Scientist: What surface of the target does this nanobody cover? The target is the immunity protein Imm1 from Actinomycetota: MRYTLHWGRDNARRIATVAELDGLLSFLTTVRGRDGAPHGVDLLPAGATEGGLQLGLGHPQRAFAIWLDGAAGAGRGSYGIDDDLEAWPEPIGFDCGIEVVDFKPAWTRVTPEQAIRAATEYMVTGAKPTCLRFDANV

The starting binder is: DVQLVESGGGLVQPGGSLRLSCVASGFNLFLYGTGWVRQAPGKGLEWVSEIIVFRFINYADSVKGRFAISRDNAKNTLYLQMNRLKPEDTAVYYCARGEITGGRIDYAGQGTQVTVSS

In silico complex, binder last:
């Protein structure tokens, strides 16, 4: 299965292997976008503009993972949650391409490592990651 | 309860501008595709613009270059900036959640009237 990773306003890169994904995600945790914010990125099937997995990368303690149900066509999303992880005390801004978006503490209830693991599982299986609980009601 | 409330419509001359707002409650704008549809007198619904996922924006051909969609997540509010308005833009404008270009809308607001006439 081939994927495209999108970040910033217009950056896109095709991803065919887990090694390529890991390399690019690791790089993106070290660079900043608009206003010095960490990146909100889209991992989508190649050629798609709906569905897939969204990730927040670059904050040292917290990330987000959002599953988008593109198969339904309605664009329904849910946040990955580690129920054992304490909410971060402040909103975290991520550059999501169009704007920097403040993510509330309830929305950043995963670690960067958990978000990357979810992305790897998605790429391998083509399905909603099972390594996190996803909640649409946060 | 999911709610979408539009505002900002009115009467404007051709060539004028309006900015529509849509305050969403009961859901996070980022988790869903959202956008604008309109209904001109005596016609069916026509999609206008949408934001899907973080960065993908679509416009109907009839409004490209004149309309700009945006959002403010802190206020959970969607906007439509309408410039260089034409009489053909006269319609009730609805804020909607769903796949706008695909016509699969699961929630819409009450609408706001935009009238473009000299």
């Amino acid at each position: 299965m081939r994927y495209t990773l999108h970040w910033g306003r217009d950056n896109a890169r095709r991803i065919a292997t887990v090694a390529e994904l890991d390399g690019l995600l690791s790089f993106l945790t070290t660079v900043r976008g608009r206003d010095g914010a960490p990146h909100g990125v889209d991992l989508l099937p190649a050629g798609a503009t709906e569905g897939g997995l969204q990730l927040g990368l670059g904050h040292p303690q917290r990330a987000f993972a959002i599953w988008l149900d593109g198969a339904a066509g309605a664009g329904r999303g849910s946040y990955g949650i580690d129920d054992d992880l304490e909410a971060w005390p402040e909103p975290i801004g991520f550059d999501c391409g169009i704007e920097v978006v403040d993510f509330k503490p309830a929305w950043t209830r995963v670690t960067p490592e958990q978000a990357i693991r979810a992305a790897t599982e998605y790429m391998v299986t083509g399905a909603k990651p099972t390594c996190l609980r996803f909640d649409a009601n946060v | 309860d999911v709610q979408l409330v539009e505002s900002g419509g009115g009467l404007v001359q051709p060539g004028g501008s309006l900015r529509l707002s849509c305050v969403a409650s009961g859901f996070n704008l980022f988790l869903y595709g959202t956008g604008w549809v309109r209904q001109a007198p005596g016609k069916g619904l026509e999609w206008v613009s949408e934001i899907i996922v973080f960065r993908f924006i679509n416009y109907a051909d009839s409004v490209k270059g004149r309309f700009a969609i945006s959002r403010d997540n802190a206020k959970n509010t969607l906007y439509l900036q309408m410039n260089r308005l034409k009489p053909e833009d006269t319609a009730v404008y609805y804020c909607a959640r769903g796949e706008i270009t695909g016509g699969r809308i699961d929630y819409a607001g009450q609408g706001t009237q935009v009238t473009v006439s000299s």

Colleague: It covers a face of strands, including target D42, F64 and F103, along with neighbouring loops and the helical W107. Numbering is sequential along each chain, not an antibody scheme. The structures and every effect on binding come from computation rather than experiment.

Scientist: Binder V53 rests against target D42 and L68. V53H: keep or toss, binding-wise?

Colleague: Either. Predicted binding is about the same, so valine stays. Histidine also reaches target L44 and E50 and hydrogen-bonds to the G51 backbone, but burying a polar ring may offset those gains.

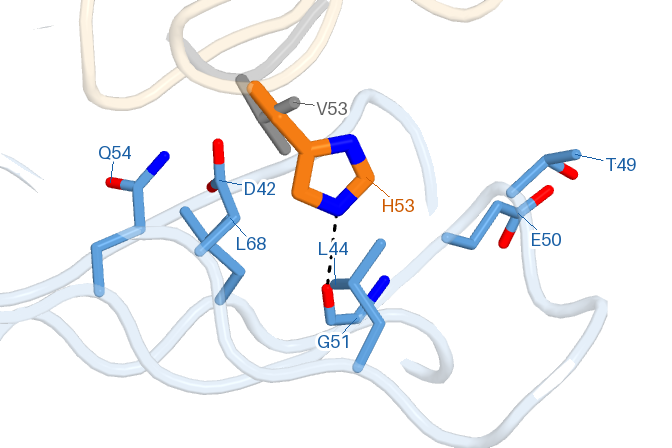
V53H near target D42, G51 and L68, with the old side chain gray, the new one orange and target residues blue. These views use one predicted model apiece and draw its polar contacts as dashes; some don't hold up in repeat predictions, and the text doesn't count them.

Scientist: Binder L31 touches target I66, G77 and Y79. Can I order L31R without worrying about losing binding?

Colleague: Yes, binding is predicted to hold steady, though the mutation isn't adopted. Arginine keeps target Y79 and hydrogen-bonds to the G77 backbone but leaves I66, plausibly an even trade.

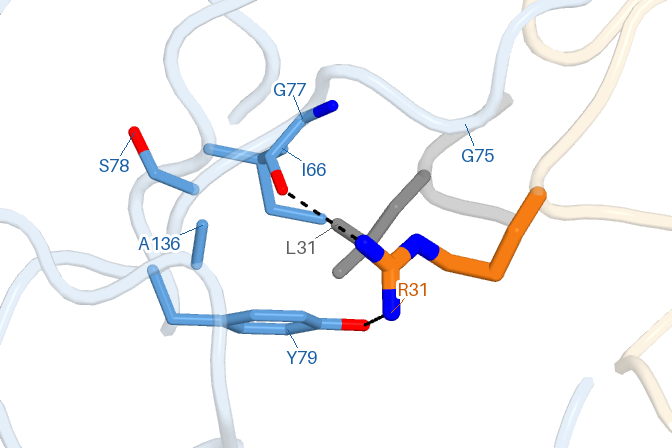
L31R near target I66, G77 and Y79.

Scientist: Binder E99 lies near the similarly charged target E50. Is the E99Y variant a weaker or stronger partner?

Colleague: Apparently neither, as modelled. Tyrosine removes the like-charge pairing and contacts target E50 and A72, so that repulsion probably costs little.

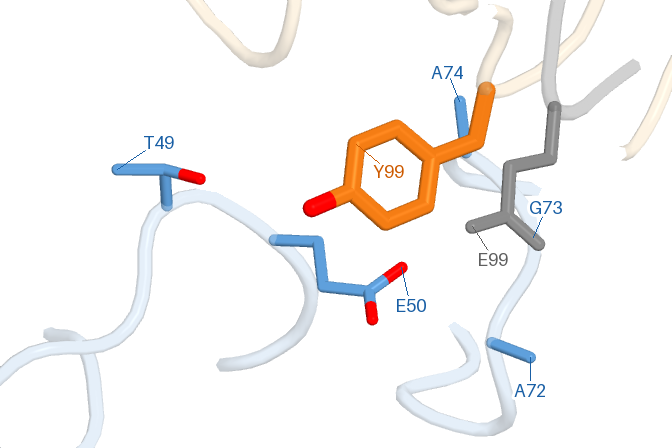
Binder E99Y near target E50 and A72.

Scientist: Binder F56 lies against target H6, L44 and T49. Keep or toss F56P?

Colleague: Toss; predicted binding worsens sharply. The design has no reliable placement to read contacts from. Proline may distort the loop as well as removing the aromatic ring.

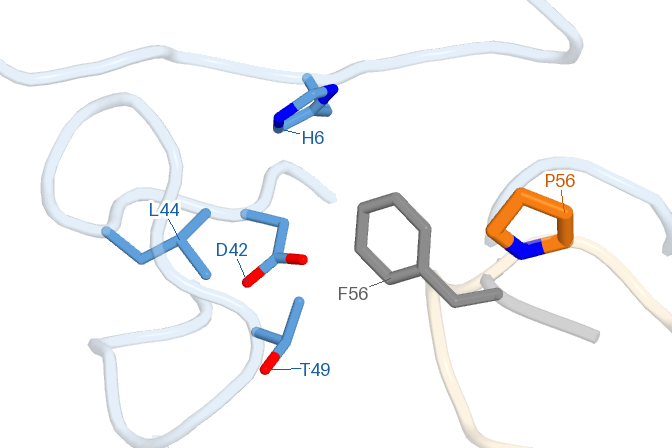
F56P near target H6, L44 and T49.

Scientist: Could I safely order F56S, replacing that same ring with serine?

Colleague: No, a large drop in binding is expected. The placement is again uncertain, but two such different substitutions suffering suggests that the ring's packing matters.

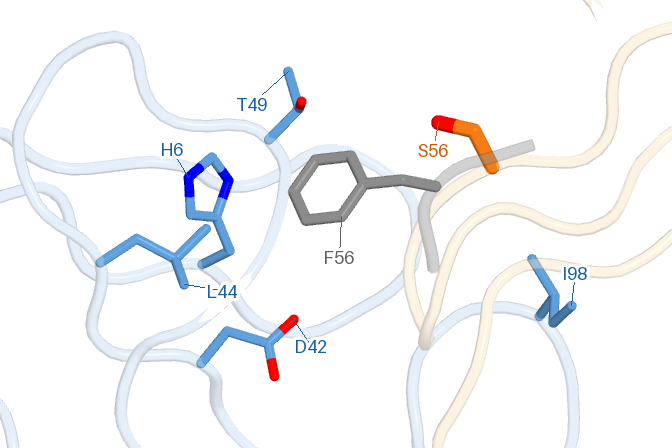
F56S near target H6, L44 and T49.

Scientist: Back to binder V53, beside target D42 and L68. Does V53Y make a weaker or stronger partner?

Colleague: Stronger, the prediction says, and it becomes the running best. Tyrosine adds target L44 and A72 and a hydrogen bond to the G51 backbone, while binder F54's backbone bonds to target D42. The histidine design makes both bonds too, so tyrosine's larger, less polar ring is the likelier advantage.

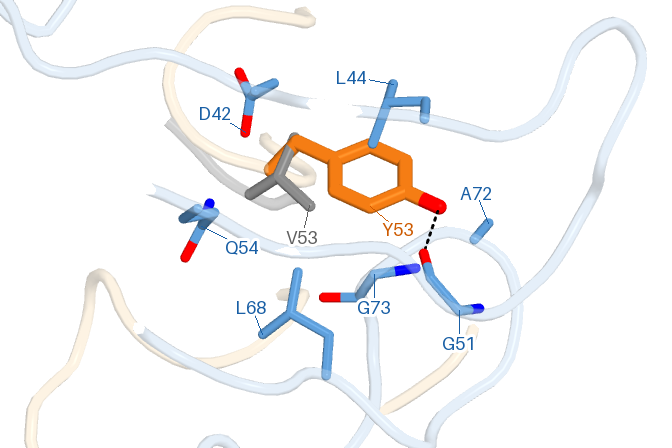
V53Y near target L44, G51, L68 and A72.

Scientist: On that design, binder G33 just grazes target G73. G33I: keep or toss?

Colleague: Either. Computed binding hardly moves, so glycine stays. Isoleucine meets target E50, and binder I52 and F56 gain target T49. However, binder Y53 loses target L44, G51 and A72, which may cancel the benefit.

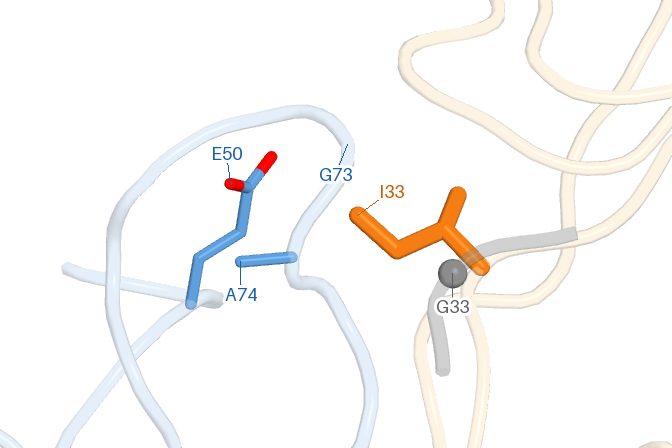
G33I near target E50, G73 and A74.

Scientist: Binder F54 nestles among target G40, V41, D42, Q54, F64, C96 and F103. Can I order F54Y without losing binding?

Colleague: No, predicted binding falls steeply. No dependable arrangement emerges, but the pocket may lack room for an added hydroxyl.

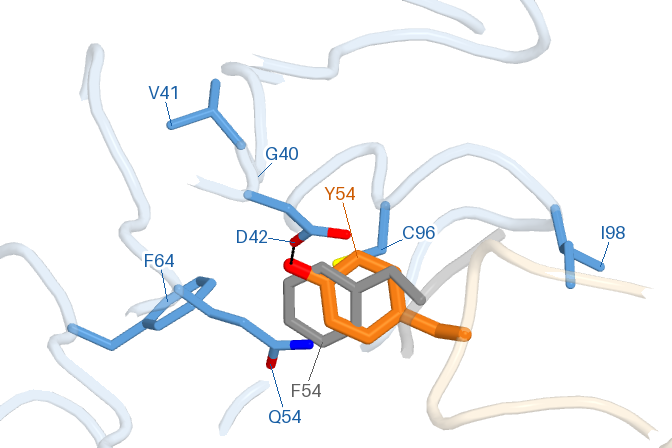
Binder F54Y near target G40, V41, D42 and F64.

Scientist: With F54W in that same pocket, is the binder weaker or stronger?

Colleague: Much weaker, as modelled. Tryptophan hydrogen-bonds to target D42 and retains Q54, F64, C96 and F103, but loses G40 and V41. The bigger ring probably cannot seat as deeply.

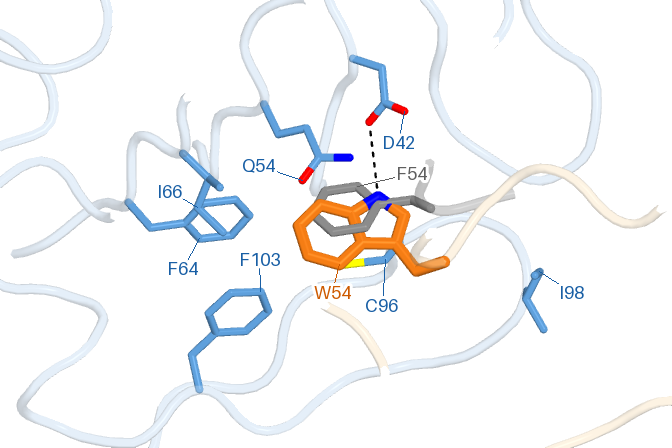
Binder F54W near target D42, Q54, F64 and F103.

Scientist: Binder Y32 leans on target loop residues G75 and R76. Keep or toss Y32H?

Colleague: Either. Predicted binding is essentially unaffected, and tyrosine stays. Histidine only brushes target G73, G75 and R76, suggesting that close packing here contributes little.

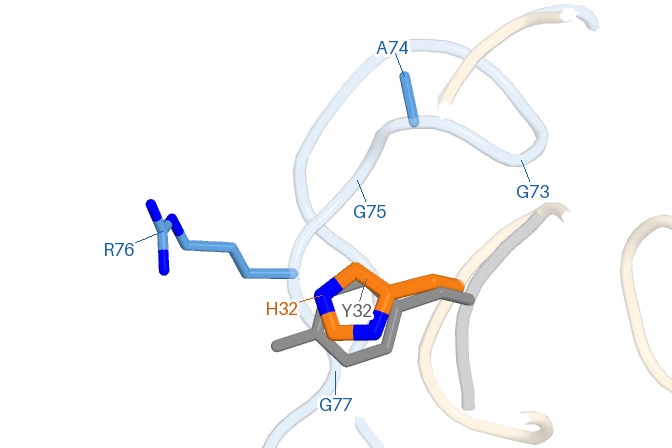
Y32H near target G73, G75 and R76.

Scientist: In the running best, binder E99 touches target A71. Is E99L safe to order?

Colleague: Yes, binding is expected to hold, though glutamate stays. Leucine keeps target A71 and binder R104 gains a salt bridge with target E50, while binder F30 loses target W107. These shifts may balance out.

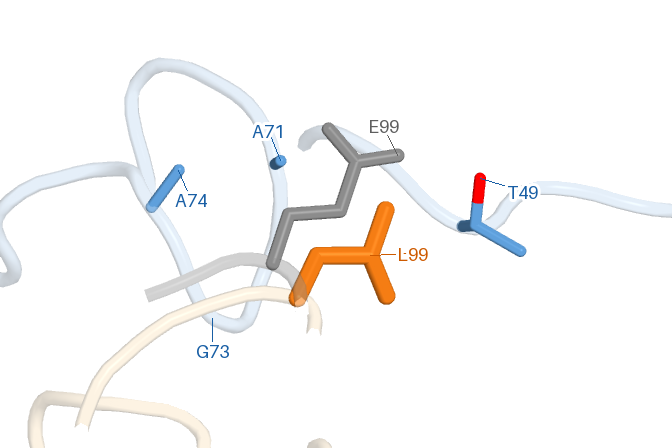
Binder E99L near target A71, G73 and A74.

Scientist: Binder G98 scarcely reaches target A74. Is G98F a weaker or stronger partner?

Colleague: Neither, by the prediction, so it isn't carried forward. The ring finds no consistent contact with the target, which probably explains the indifference.

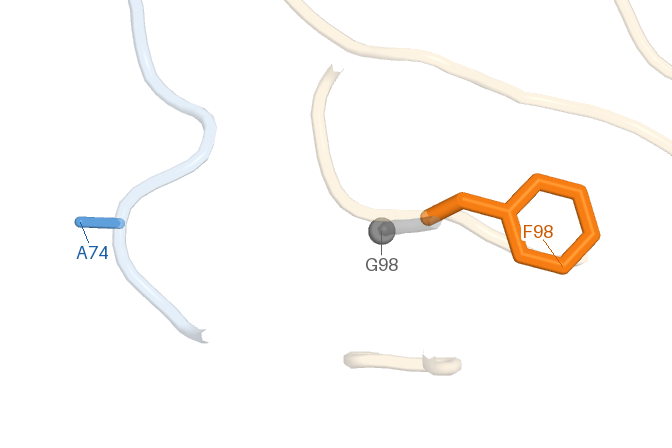
G98F near target A74.

Scientist: Binder L31 now sits against target I66 and Y79. L31H: keep or toss?

Colleague: Keep; predicted binding improves greatly, and L31H joins V53Y in the running best. Histidine hydrogen-bonds to target Y79 and contacts R76 and W107. Backbone hydrogen bonds also link binder H31 to target R76 and binder G33 to target A74, although binder N28 loses target W107. A compact polar ring may let the two loops pair in a way that leucine and the long arginine don't.

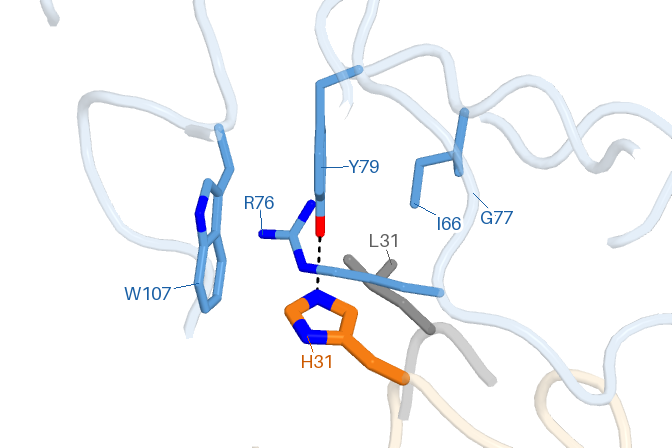
L31H near target R76, Y79 and W107.

Scientist: Binder F54 still fills its pocket, with its backbone bonded to target D42. Can I order F54Y on this design without worry?

Colleague: No, modelled binding again drops heavily. Tyrosine retains only target Q54 and C96, and the backbone bonds to target R76 and A74 disappear. A poor fit in the pocket seems to unsettle the neighbouring loop too.

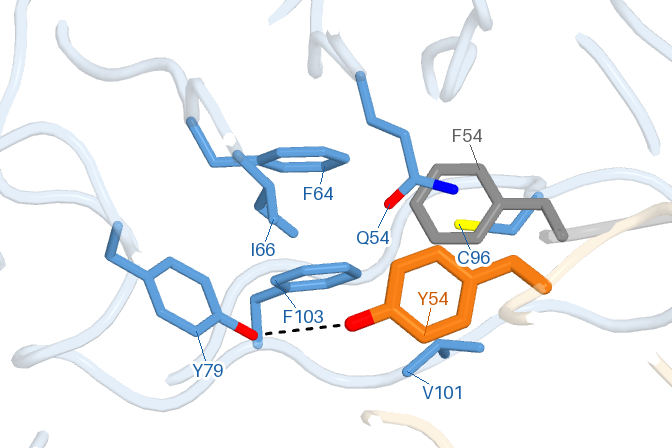
Binder F54Y near target Q54, F64, C96 and F103.

Scientist: Binder R55 lies along target H6, W7 and G97, forms a salt bridge with D42, and hydrogen-bonds to the G8, G40 and C96 backbones. Is R55M a weaker or stronger partner?

Colleague: Weaker, it appears from the prediction. Methionine preserves the packing but loses the salt bridge and those hydrogen bonds, so arginine's charged tip probably supplies the difference.

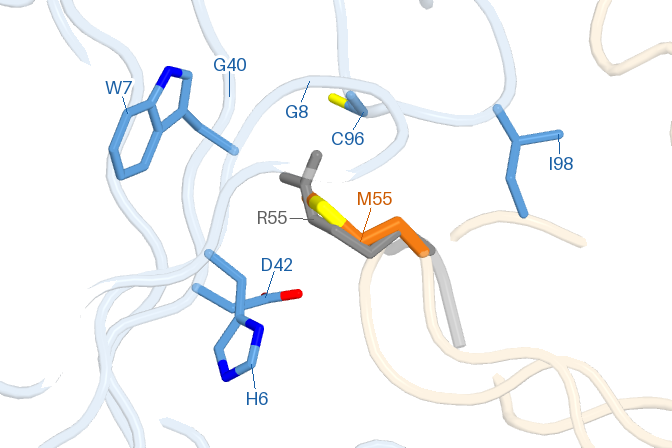
R55M near target G8, G40, D42 and C96.

Scientist: Which design is best overall?

Colleague: The one carrying V53Y and L31H, with a confidently modelled interface and far better predicted binding than the start: DVQLVESGGGLVQPGGSLRLSCVASGFNLFHYGTGWVRQAPGKGLEWVSEIIYFRFINYADSVKGRFAISRDNAKNTLYLQMNRLKPEDTAVYYCARGEITGGRIDYAGQGTQVTVSS

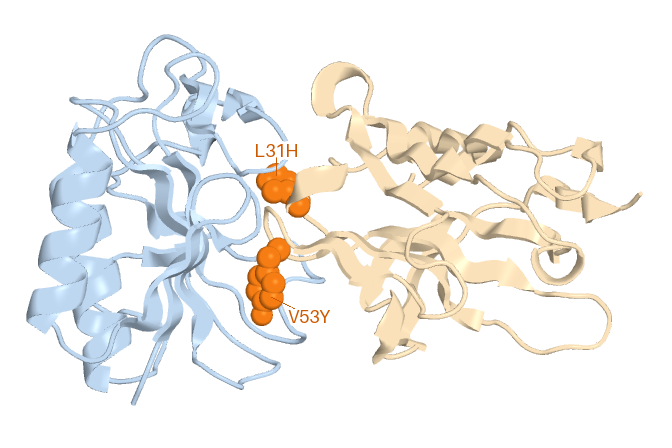
The final complex, with the target pale blue, the binder pale orange and the L31H and V53Y side chains as orange spheres.

Scientist: So what does this target want from a binder?

Colleague: The predictions favor phenylalanine at binder position 54, in the pocket by target F64 and F103, and arginine at binder 55, engaging target D42 and nearby backbone groups. On either side they favor aromatic rings, binder Y53 and F56, both against target L44. At binder 31 they favor histidine, bonding to target Y79 while its backbone pairs with the adjacent target loop.

They argue against enlarging binder F54, replacing F56 with proline or serine, or stripping R55 of its charged tip. Binder positions 32, 33, 98 and 99 tolerate the mutations tried without a predicted gain, so added contacts alone are a poor guide to improvement.